User: How can a small helical binder grip a surface where exposed hydrophobic side chains lie among many lysines? The target is 50S ribosomal protein L9 from Buchnera aphidicola, and the binder has 68 residues.

Target sequence: MQIILLEKISNLGNKGDIVKVLPGYANNFLIPSKKAVLATKKNITYFENKKLEIKKQIDQKIISSKNKVDQIKSIGMINIASKSSIDGKFFGSIGVRDIINTLQSLGIIVHKSEINLLSNTIRSVGKYEVVFSPYKNISTTFIVNAISKK

Starting binder: SNRELIMAILVEESRALLAELEKMIPREEYERLRRELEQAVAEDDFFGILMDYIVISDRYAEEMRKRQ

Predicted structure:
């Protein structure tokens, strides 16, 4: 009986391997415990097509993320205004949500998880370096220019 | 090469899906899926990670259908 392994099994094979086993071992242990599925043409075709589909989707996500990085690089700096005292201390604070909202107004939609603000919040007028990182290997920095709103 | 970047993306997305599944499926099933992924990561097993992503994403889609 041929099966596709869904997990690594010592002395049998690795995930995704097609291996031949005794029917009792497959039917009474491996398949019921979700460690394998039958190596039917349908199942083999499903996994091969799924692998191709996933690779295509990931490649598209990589391209989309690189395009967002390029957009943010071309902007370089965004201005966020908040009410402040005479000495430049904001009455509230500027956070990641304010950064996301500002980027959205410029046509760049990002998620909170993609923005890294080292100080957590911005409480004073000044320029702050922020990291946009949709993936570990795709990132850029940009400047948040926190200014006084009079 | 794109292989390392694809692998990094698959791991990150698989971990995100597992974080959601932890709230939705039995503890024992979650722990099995998590162990299989982290073992494949530790072994730098690209095809194992791809298989884990398929299994995890199919399991997540199943839960989402149940909750509609």
């Amino acid at each position: 009986m041929q099966i596709i392994l869904l997990e690594k099994i010592s002395n049998l094979g690795n995930k995704g391997d097609i291996v031949k086993v005794l029917p009792g071992y497959a039917n009474n242990f491996l398949i019921p415990s979700k460690k394998a599925v039958l190596a039917t043409k349908k199942n083999i075709t499903y996994f091969e097509n799924k692998k191709l589909e996933i690779k295509k989707q990931i490649d598209q996500k990589i391209i989309s993320s690189k395009n967002k990085v390029d957009q943010i690089k071309s902007i370089g700096m965004i201005n966020i205004a908040s009410k402040s005292s005479i000495d430049g201390k904001f009455f509230g604070s500027i956070g990641v949500r304010d950064i996301i909202n500002t980027l959205q107004s410029l046509g760049i939609i990002v998620h909170k998880s993609e923005i890294n603000l080292l100080s957590n919040t911005i409480r004073s007028v000044g320029k702050y370096e922020v990291v946009f990182s949709p993936y570990k290997n795709i990132s850029t920095t940009f400047i948040v220019n926190a200014i006084s709103k009079k | 090469s794109n292989r390392e970047l694809i692998m990094a993306i698959l791991v990150e997305e698989s971990r995100a899906l597992l974080a959601e599944l932890e709230k939705m499926i039995p503890r024992e099933e979650y722990e099995r899926l998590r162990r299989e992924l982290e073992q494949a990561v530790a072994e730098d097993d690209f095809f194992g990670i791809l298989m884990d992503y398929i299994v995890i994403s199919d399991r997540y889609a199943e839960e989402m259908r149940k909750r509609q």

Reply: It has to cover nonpolar patches while accommodating the charges around them. In the starting model, binder helix 1 lies against target I58, I62 and Y135, helix 3 meets target F47 and I54, and helix 2 offers acidic groups to target K8 and K15. Every structure and binding outcome here is computed, not measured.

User: Taking the starting binder as the parent sequence, is M51F a gain-of-affinity substitution?

Reply: No, it reduces predicted affinity. Binder M51, in helix 3, packs against target K15, G16 and F47. Phenylalanine keeps these and adds target L6, so lost contacts don't explain the result. Flexible methionine may simply fit better than a rigid ring.

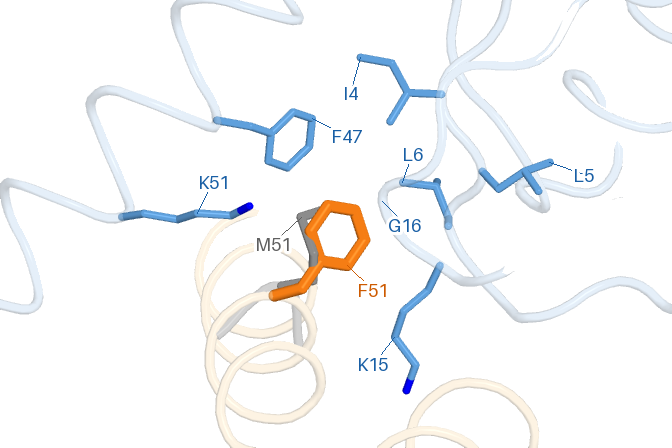
M51F near target L6, K15, G16 and F47, with the old side chain gray, the new one orange and target residues blue. Dashes in these pictures mark polar contacts in a single prediction; the discussion ignores those that don't recur across predictions.

User: Would the binder bind better or worse after L5Y+I9A?

Reply: Much worse, by prediction. In helix 1, tyrosine keeps the leucine's contacts with target I62, N137 and I138 and adds K66. Alanine retains target Y135 but loses I58 and I62, and the salt bridge from binder E13 to target K61 disappears. The lost hydrophobic packing is a plausible cause, though the substitutions aren't separated.

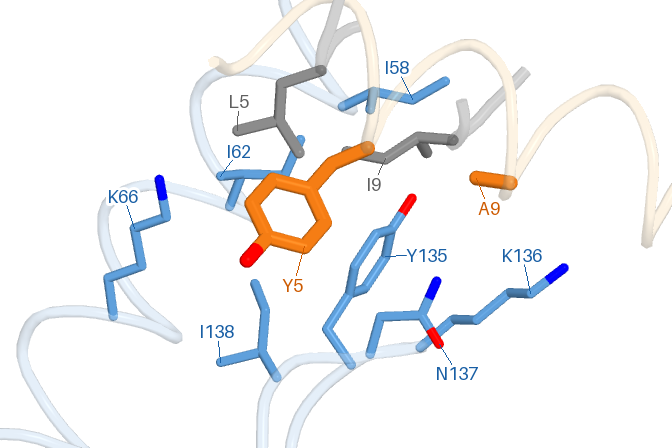
L5Y+I9A beside target I58, I62, K66 and Y135.

User: What does E13Q do to affinity for the target?

Reply: It leaves predicted affinity about the same. Binder E13, in helix 1, pairs with target K61, which neutral glutamine only grazes. An exposed salt bridge may be worth little when water solvates both partners well.

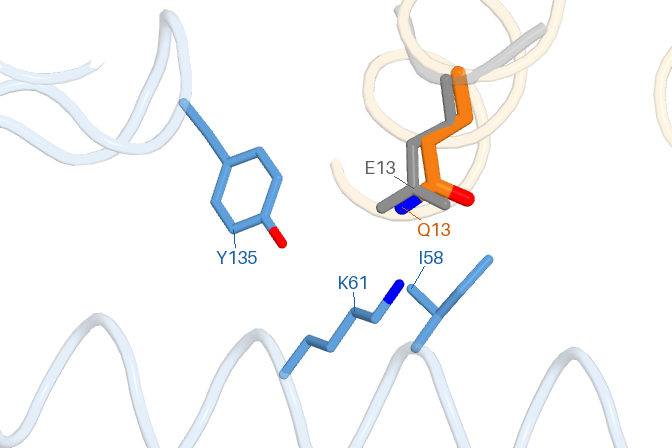
E13Q with target I58, K61 and Y135.

User: Tell me whether I25L+E29R affects how the binder binds the target.

Reply: It seems to: predicted binding improves, and this mutant becomes the parent sequence. Loop position 25 has no lasting target contact with either residue, and position 29 in helix 2 only brushes target K34. Nearby, binder R32 gains a salt bridge to target E7 and a hydrogen bond to the S33 backbone, while approaching the like charge of K35. The benefit may be indirect, and neither substitution can take sole credit.

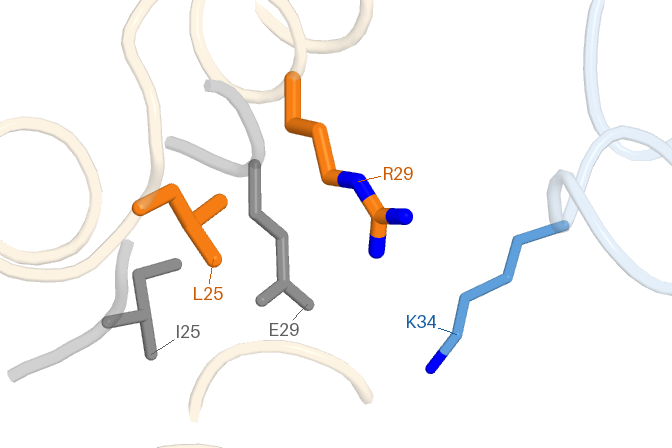
I25L+E29R, shown with target K34.

User: On this new parent sequence, is E13Q a gain-of-affinity substitution?

Reply: No, predicted affinity is again essentially unchanged. The bridge to target K61 goes, while binder L5 picks up target Y135. That bridge looks dispensable in both backgrounds.

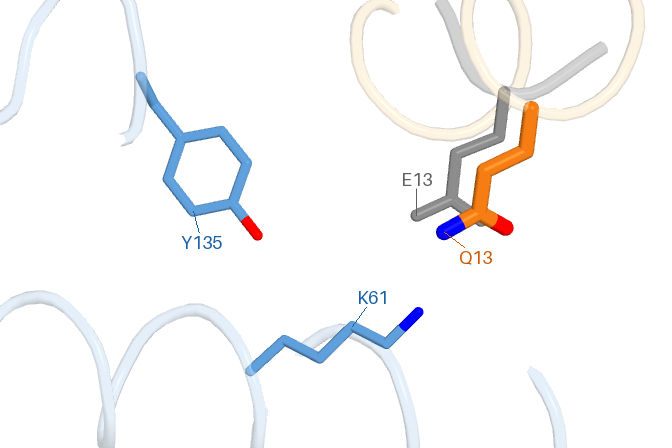
E13Q near target K61 and Y135.

User: Would binding be better or worse after I9L?

Reply: Far worse, the model suggests. Isoleucine touches target I58, I62 and Y135, whereas leucine misses I58. Binder E13 also loses its bridge to target K61, and binder R32 its packing on target K35. These isomers are similarly hydrophobic, so shape probably matters: isoleucine branches nearer the backbone.

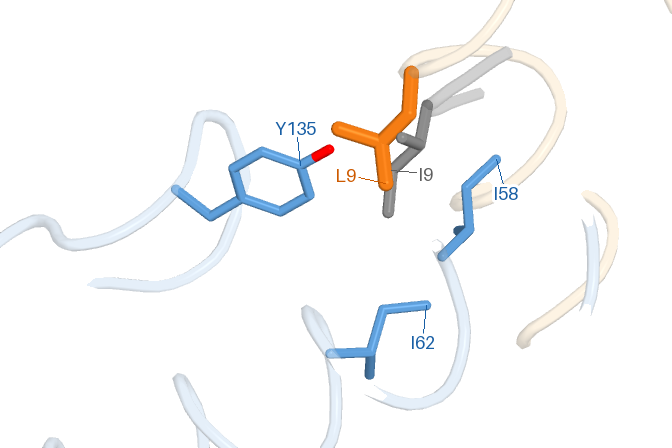
I9L against target I58, I62 and Y135.

User: What does L5E do to affinity?

Reply: It raises predicted affinity, and the mutant becomes the parent sequence. Leucine's packing against target I62, N137 and I138 gives way to a salt bridge with target K66. Binder S1 now hydrogen-bonds to target D59 and rests on I62, and binder E12 meets target Y135. A carboxylate seems to suit this lysine-bordered edge, perhaps letting helix 1 settle differently.

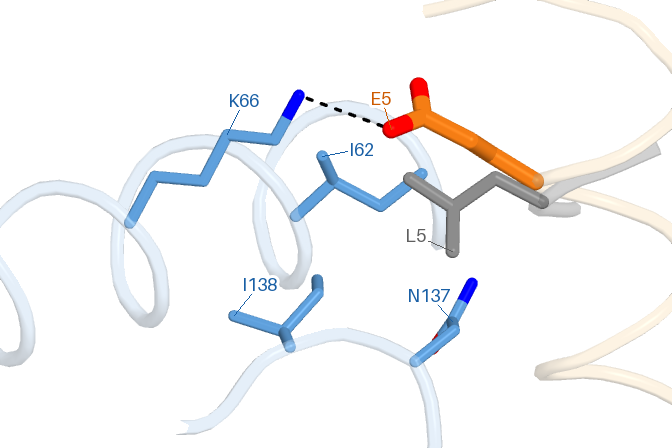
L5E among target I62, K66, N137 and I138.

User: Tell me whether L50V affects binding.

Reply: It appears to: modelled binding weakens. Binder L50, in helix 3, lies against target K51 and I54, but the shorter valine only skims K51. Binder I54 also loses target K51, and binder R29 loses a hydrogen bond it has acquired to the target's S33 backbone. Leucine's reach probably helps close this patch.

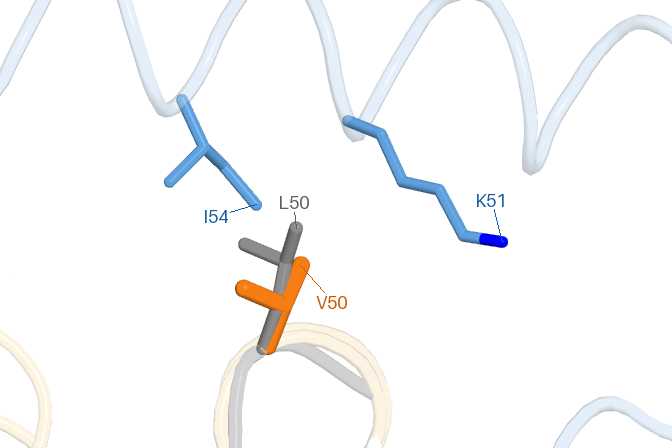
L50V facing target K51 and I54.

User: Is I9V+R27P a gain in affinity?

Reply: No, predicted affinity drops sharply. Valine keeps target I58 and Y135 but misses I62. Binder E12 loses target Y135 and its hydrogen bond to the K136 backbone, packing against K136 instead. Position 27 makes no stable target contact either way, though proline could disturb helix 2, so either substitution may be responsible.

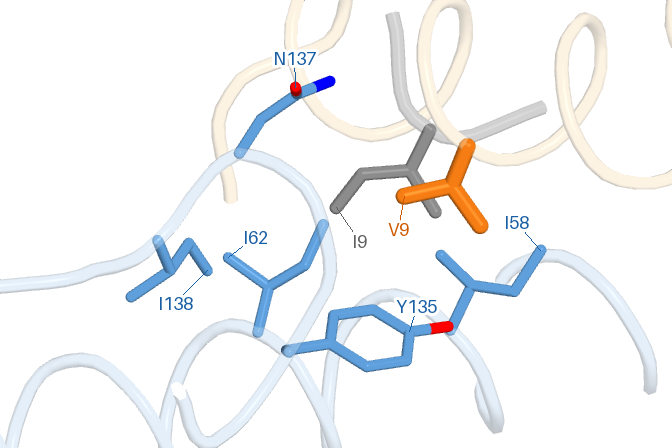
I9V near target I58, I62 and Y135.

User: Would the binder do better or worse with E13R+R29E?

Reply: Worse, according to the prediction. Arginine at 13 trades the bridge to target K61 and a hydrogen bond to Y135 for a hydrogen bond to Q57. Glutamate at 29 swaps the target's S33 backbone for a bridge to K34. Binder E12 loses target Y135 and K136, and binder R32 loses target E7. Placing a positive charge near target K61 may hurt, but the two charge reversals can't be disentangled.

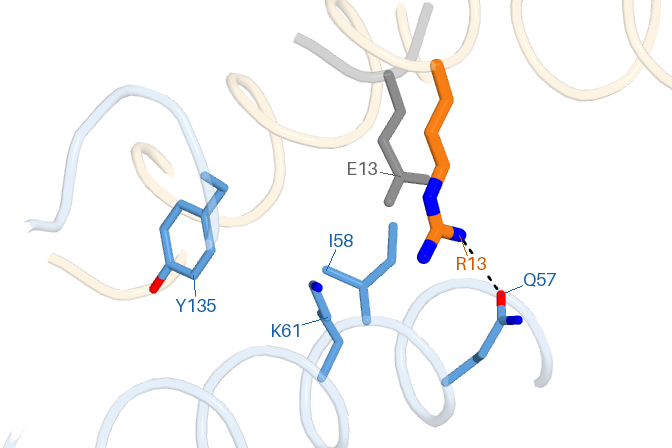
E13R with target Q57, K61 and Y135.

User: What does I6F+E12I do to affinity?

Reply: It greatly reduces computed affinity. In helix 1, phenylalanine keeps the isoleucine's contact with target I58 and adds K55. Isoleucine at 12 gives up the glutamate's packing on target Y135 and its hydrogen bond to the K136 backbone, which a hydrocarbon side chain cannot make. Binder S1 also leaves target I62, and binder E13 loses its bond to target Y135. Added bulk, lost polar anchoring or both could be the cause.

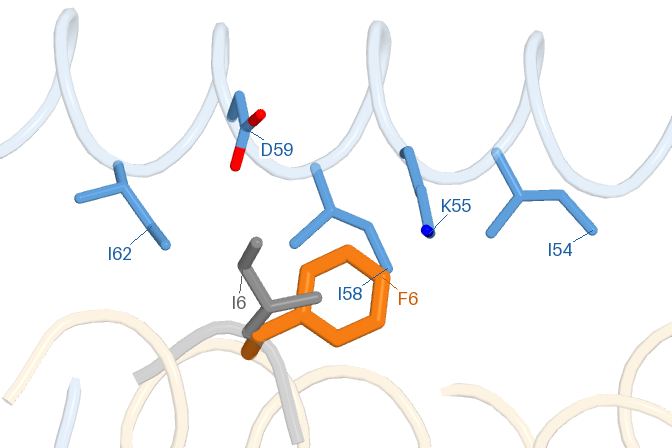
I6F beside target K55, I58 and I62.

User: Tell me whether A8T+L50Q changes binding.

Reply: It seems to: predicted binding weakens. Threonine in helix 1 packs against target N137, which alanine hardly reaches. Glutamine loses the leucine's hold on target K51 and I54, and binder I54 loses target K51 too. The resemblance to L50V points toward position 50, without clearing A8T.

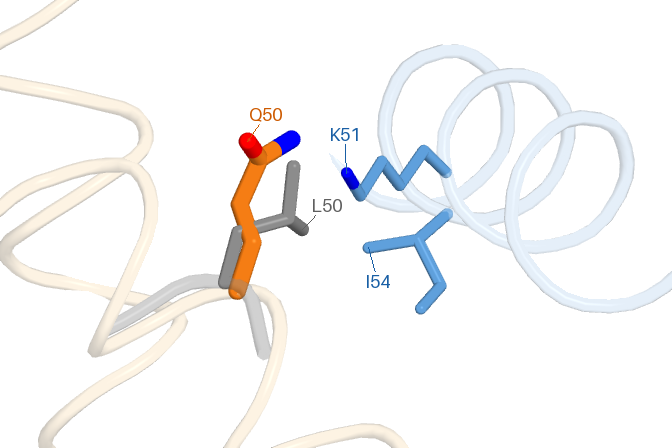
L50Q near target K51 and I54.

User: Does L37M+R59K gain affinity?

Reply: No, predicted affinity stays about level. Leucine and methionine at 37, in helix 2, both just brush target K15. Lysine at 59, in helix 3, removes the arginine's close approach to the like charge of target K34, but makes no steady contact itself. Both are conservative changes at the margin, which may explain the tolerance.

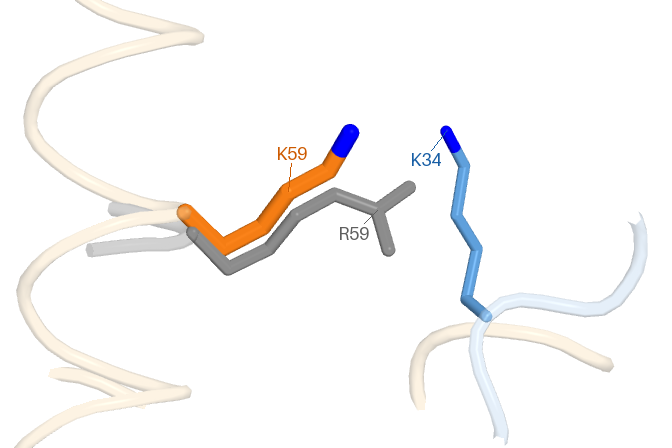
R59K with target K34.

User: Better or worse after A40M+I54T?

Reply: Much worse in the prediction, which yields no reliable bound arrangement, so the new contacts are unknown. In the parent sequence, binder A40 in helix 2 lies just at target K15, while binder I54 in helix 3 packs against target F47, K50, K51 and I54. Methionine might crowd the first site, and small, polar threonine might underfill the second.

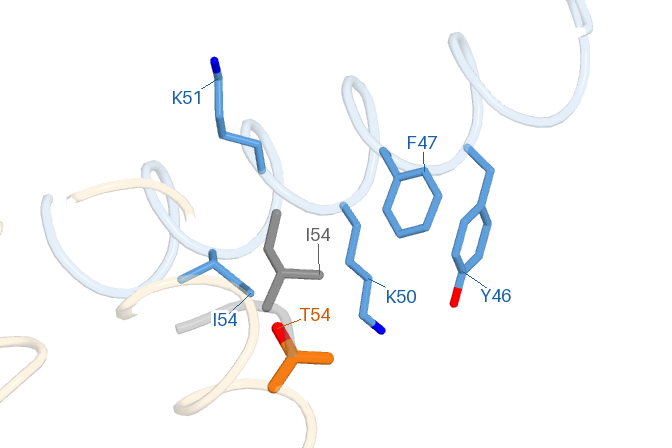
I54T with target Y46, F47, K50, K51 and I54.

User: What does R29Q do to affinity?

Reply: It leaves it roughly alone, as modelled. Glutamine drops the arginine's hydrogen bond to the target's S33 backbone, while binder L50 gains target K55. That bond seems unnecessary, and the earlier gain from I25L+E29R apparently doesn't require arginine here.

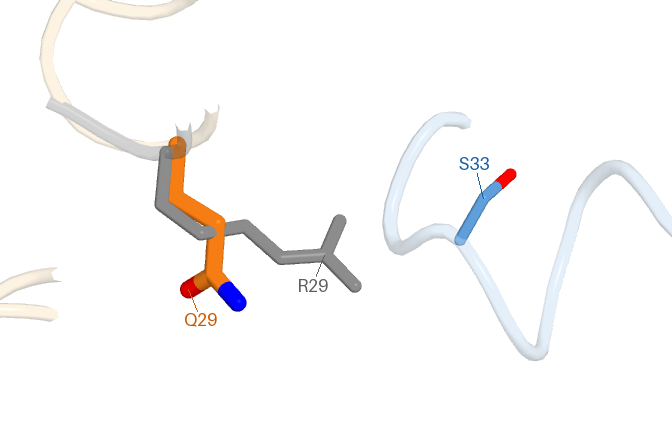
R29Q near target S33.

User: Tell me whether E5L+G48D affects binding.

Reply: It seems to: predicted binding weakens greatly. Leucine returns to target I62, N137 and I138, giving up the K66 bridge, and the binder S1 and E12 contacts that came with L5E vanish. Aspartate at 48, in helix 3, hydrogen-bonds to target N14 and presses on K15, which glycine scarcely touches. Undoing L5E probably costs something, and aspartate may also crowd a tight spot.

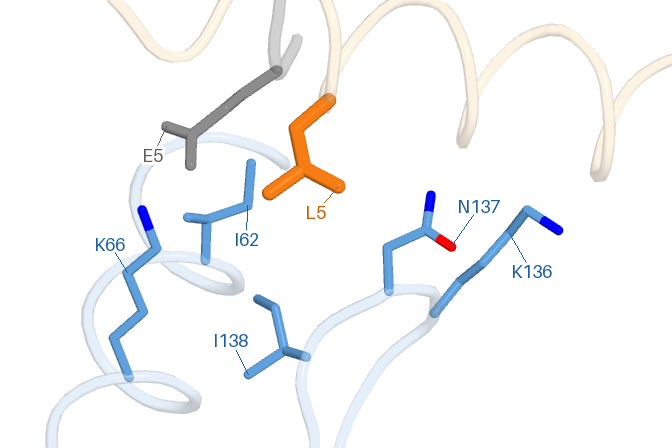
E5L among target I62, K66, N137 and I138.

User: Is A40W a gain-of-affinity substitution?

Reply: No, it cuts predicted affinity substantially. Tryptophan packs against target K15, which alanine only approaches, but binder R29 and R32 lose their bonds to the target's S33 backbone, and R32 leaves target K35. The large ring probably shifts helix 2, making the added contact a poor trade.

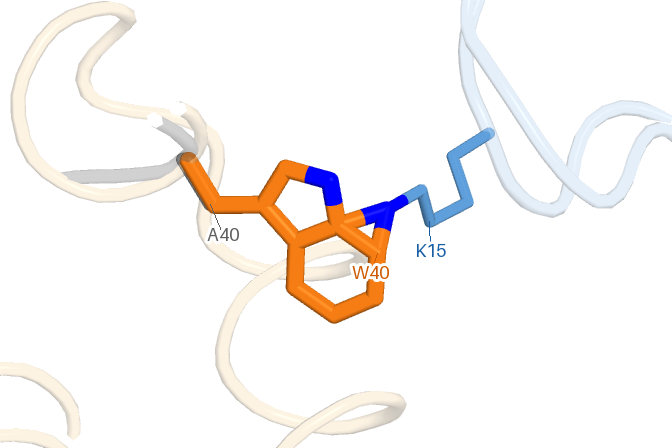
A40W near target K15, with the old binder superimposed on the new pose.

User: Would binding be better or worse after R32E?

Reply: Neither, it is predicted to be similar. Glutamate abandons the arginine's bridge to target E7 and bond to the S33 backbone, and barely reaches K35. It also removes the like-charge pairing with target K35, and binder M51 gains target L6. These effects may cancel, or this edge may contribute little.

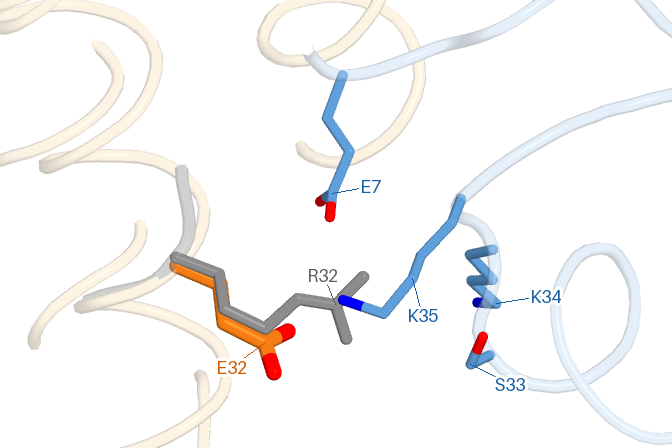
R32E with target E7, S33, K34 and K35.

User: What does L50N do to affinity?

Reply: It lowers predicted affinity. Asparagine loses the leucine's packing on target K51 and only grazes target I54, and binder I54 again loses target K51. Together with valine and glutamine, this suggests the site needs both length and nonpolar character.

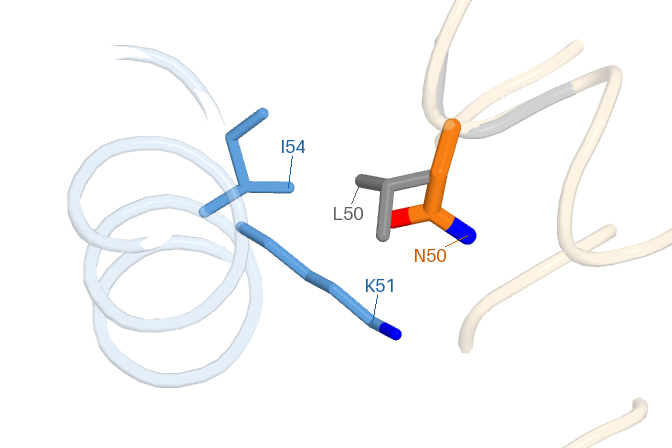
L50N facing target K51 and I54.

User: Which design comes out best overall, and what does this target want from a binder?

Reply: The best carries L5E+I25L+E29R. It is predicted to bind far better than the starting binder, with a confidently modelled interface.

Final binder: SNREEIMAILVEESRALLAELEKMLPRERYERLRRELEQAVAEDDFFGILMDYIVISDRYAEEMRKRQ

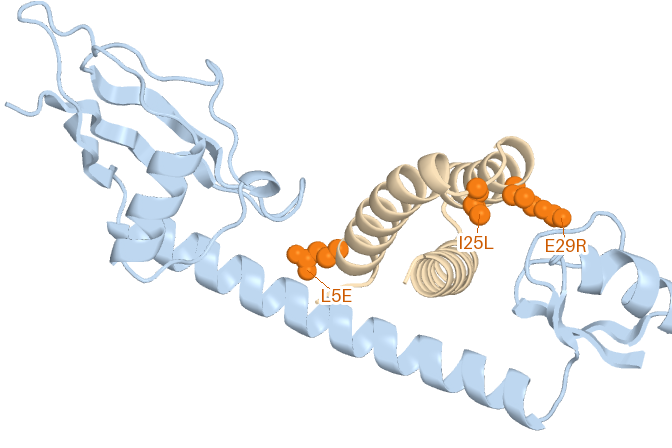
The final complex, with the target pale blue, the binder pale orange and side chains that differ from the start as orange spheres.

The predictions favor well-fitted hydrophobic side chains with polar groups around them. In helix 1, they favor isoleucine at 9, spanning target I58, I62 and Y135, and glutamate at 5, facing target K66. In helix 3, they favor leucine at 50 against target K51 and I54, and methionine over phenylalanine at 51. Binder I6, E12 and I54 also look worth keeping, although each is changed only alongside another substitution.

Binder E36 and D52 pair with target K15, and binder E43 with target K8, but their importance is untested. The polar contacts of binder positions 13, 29 and 32 appear individually dispensable. The predictions argue against reshaping position 9, putting shorter or polar residues at 50, and adding bulk at 40, where a small alanine seems to suit the space beside target K15.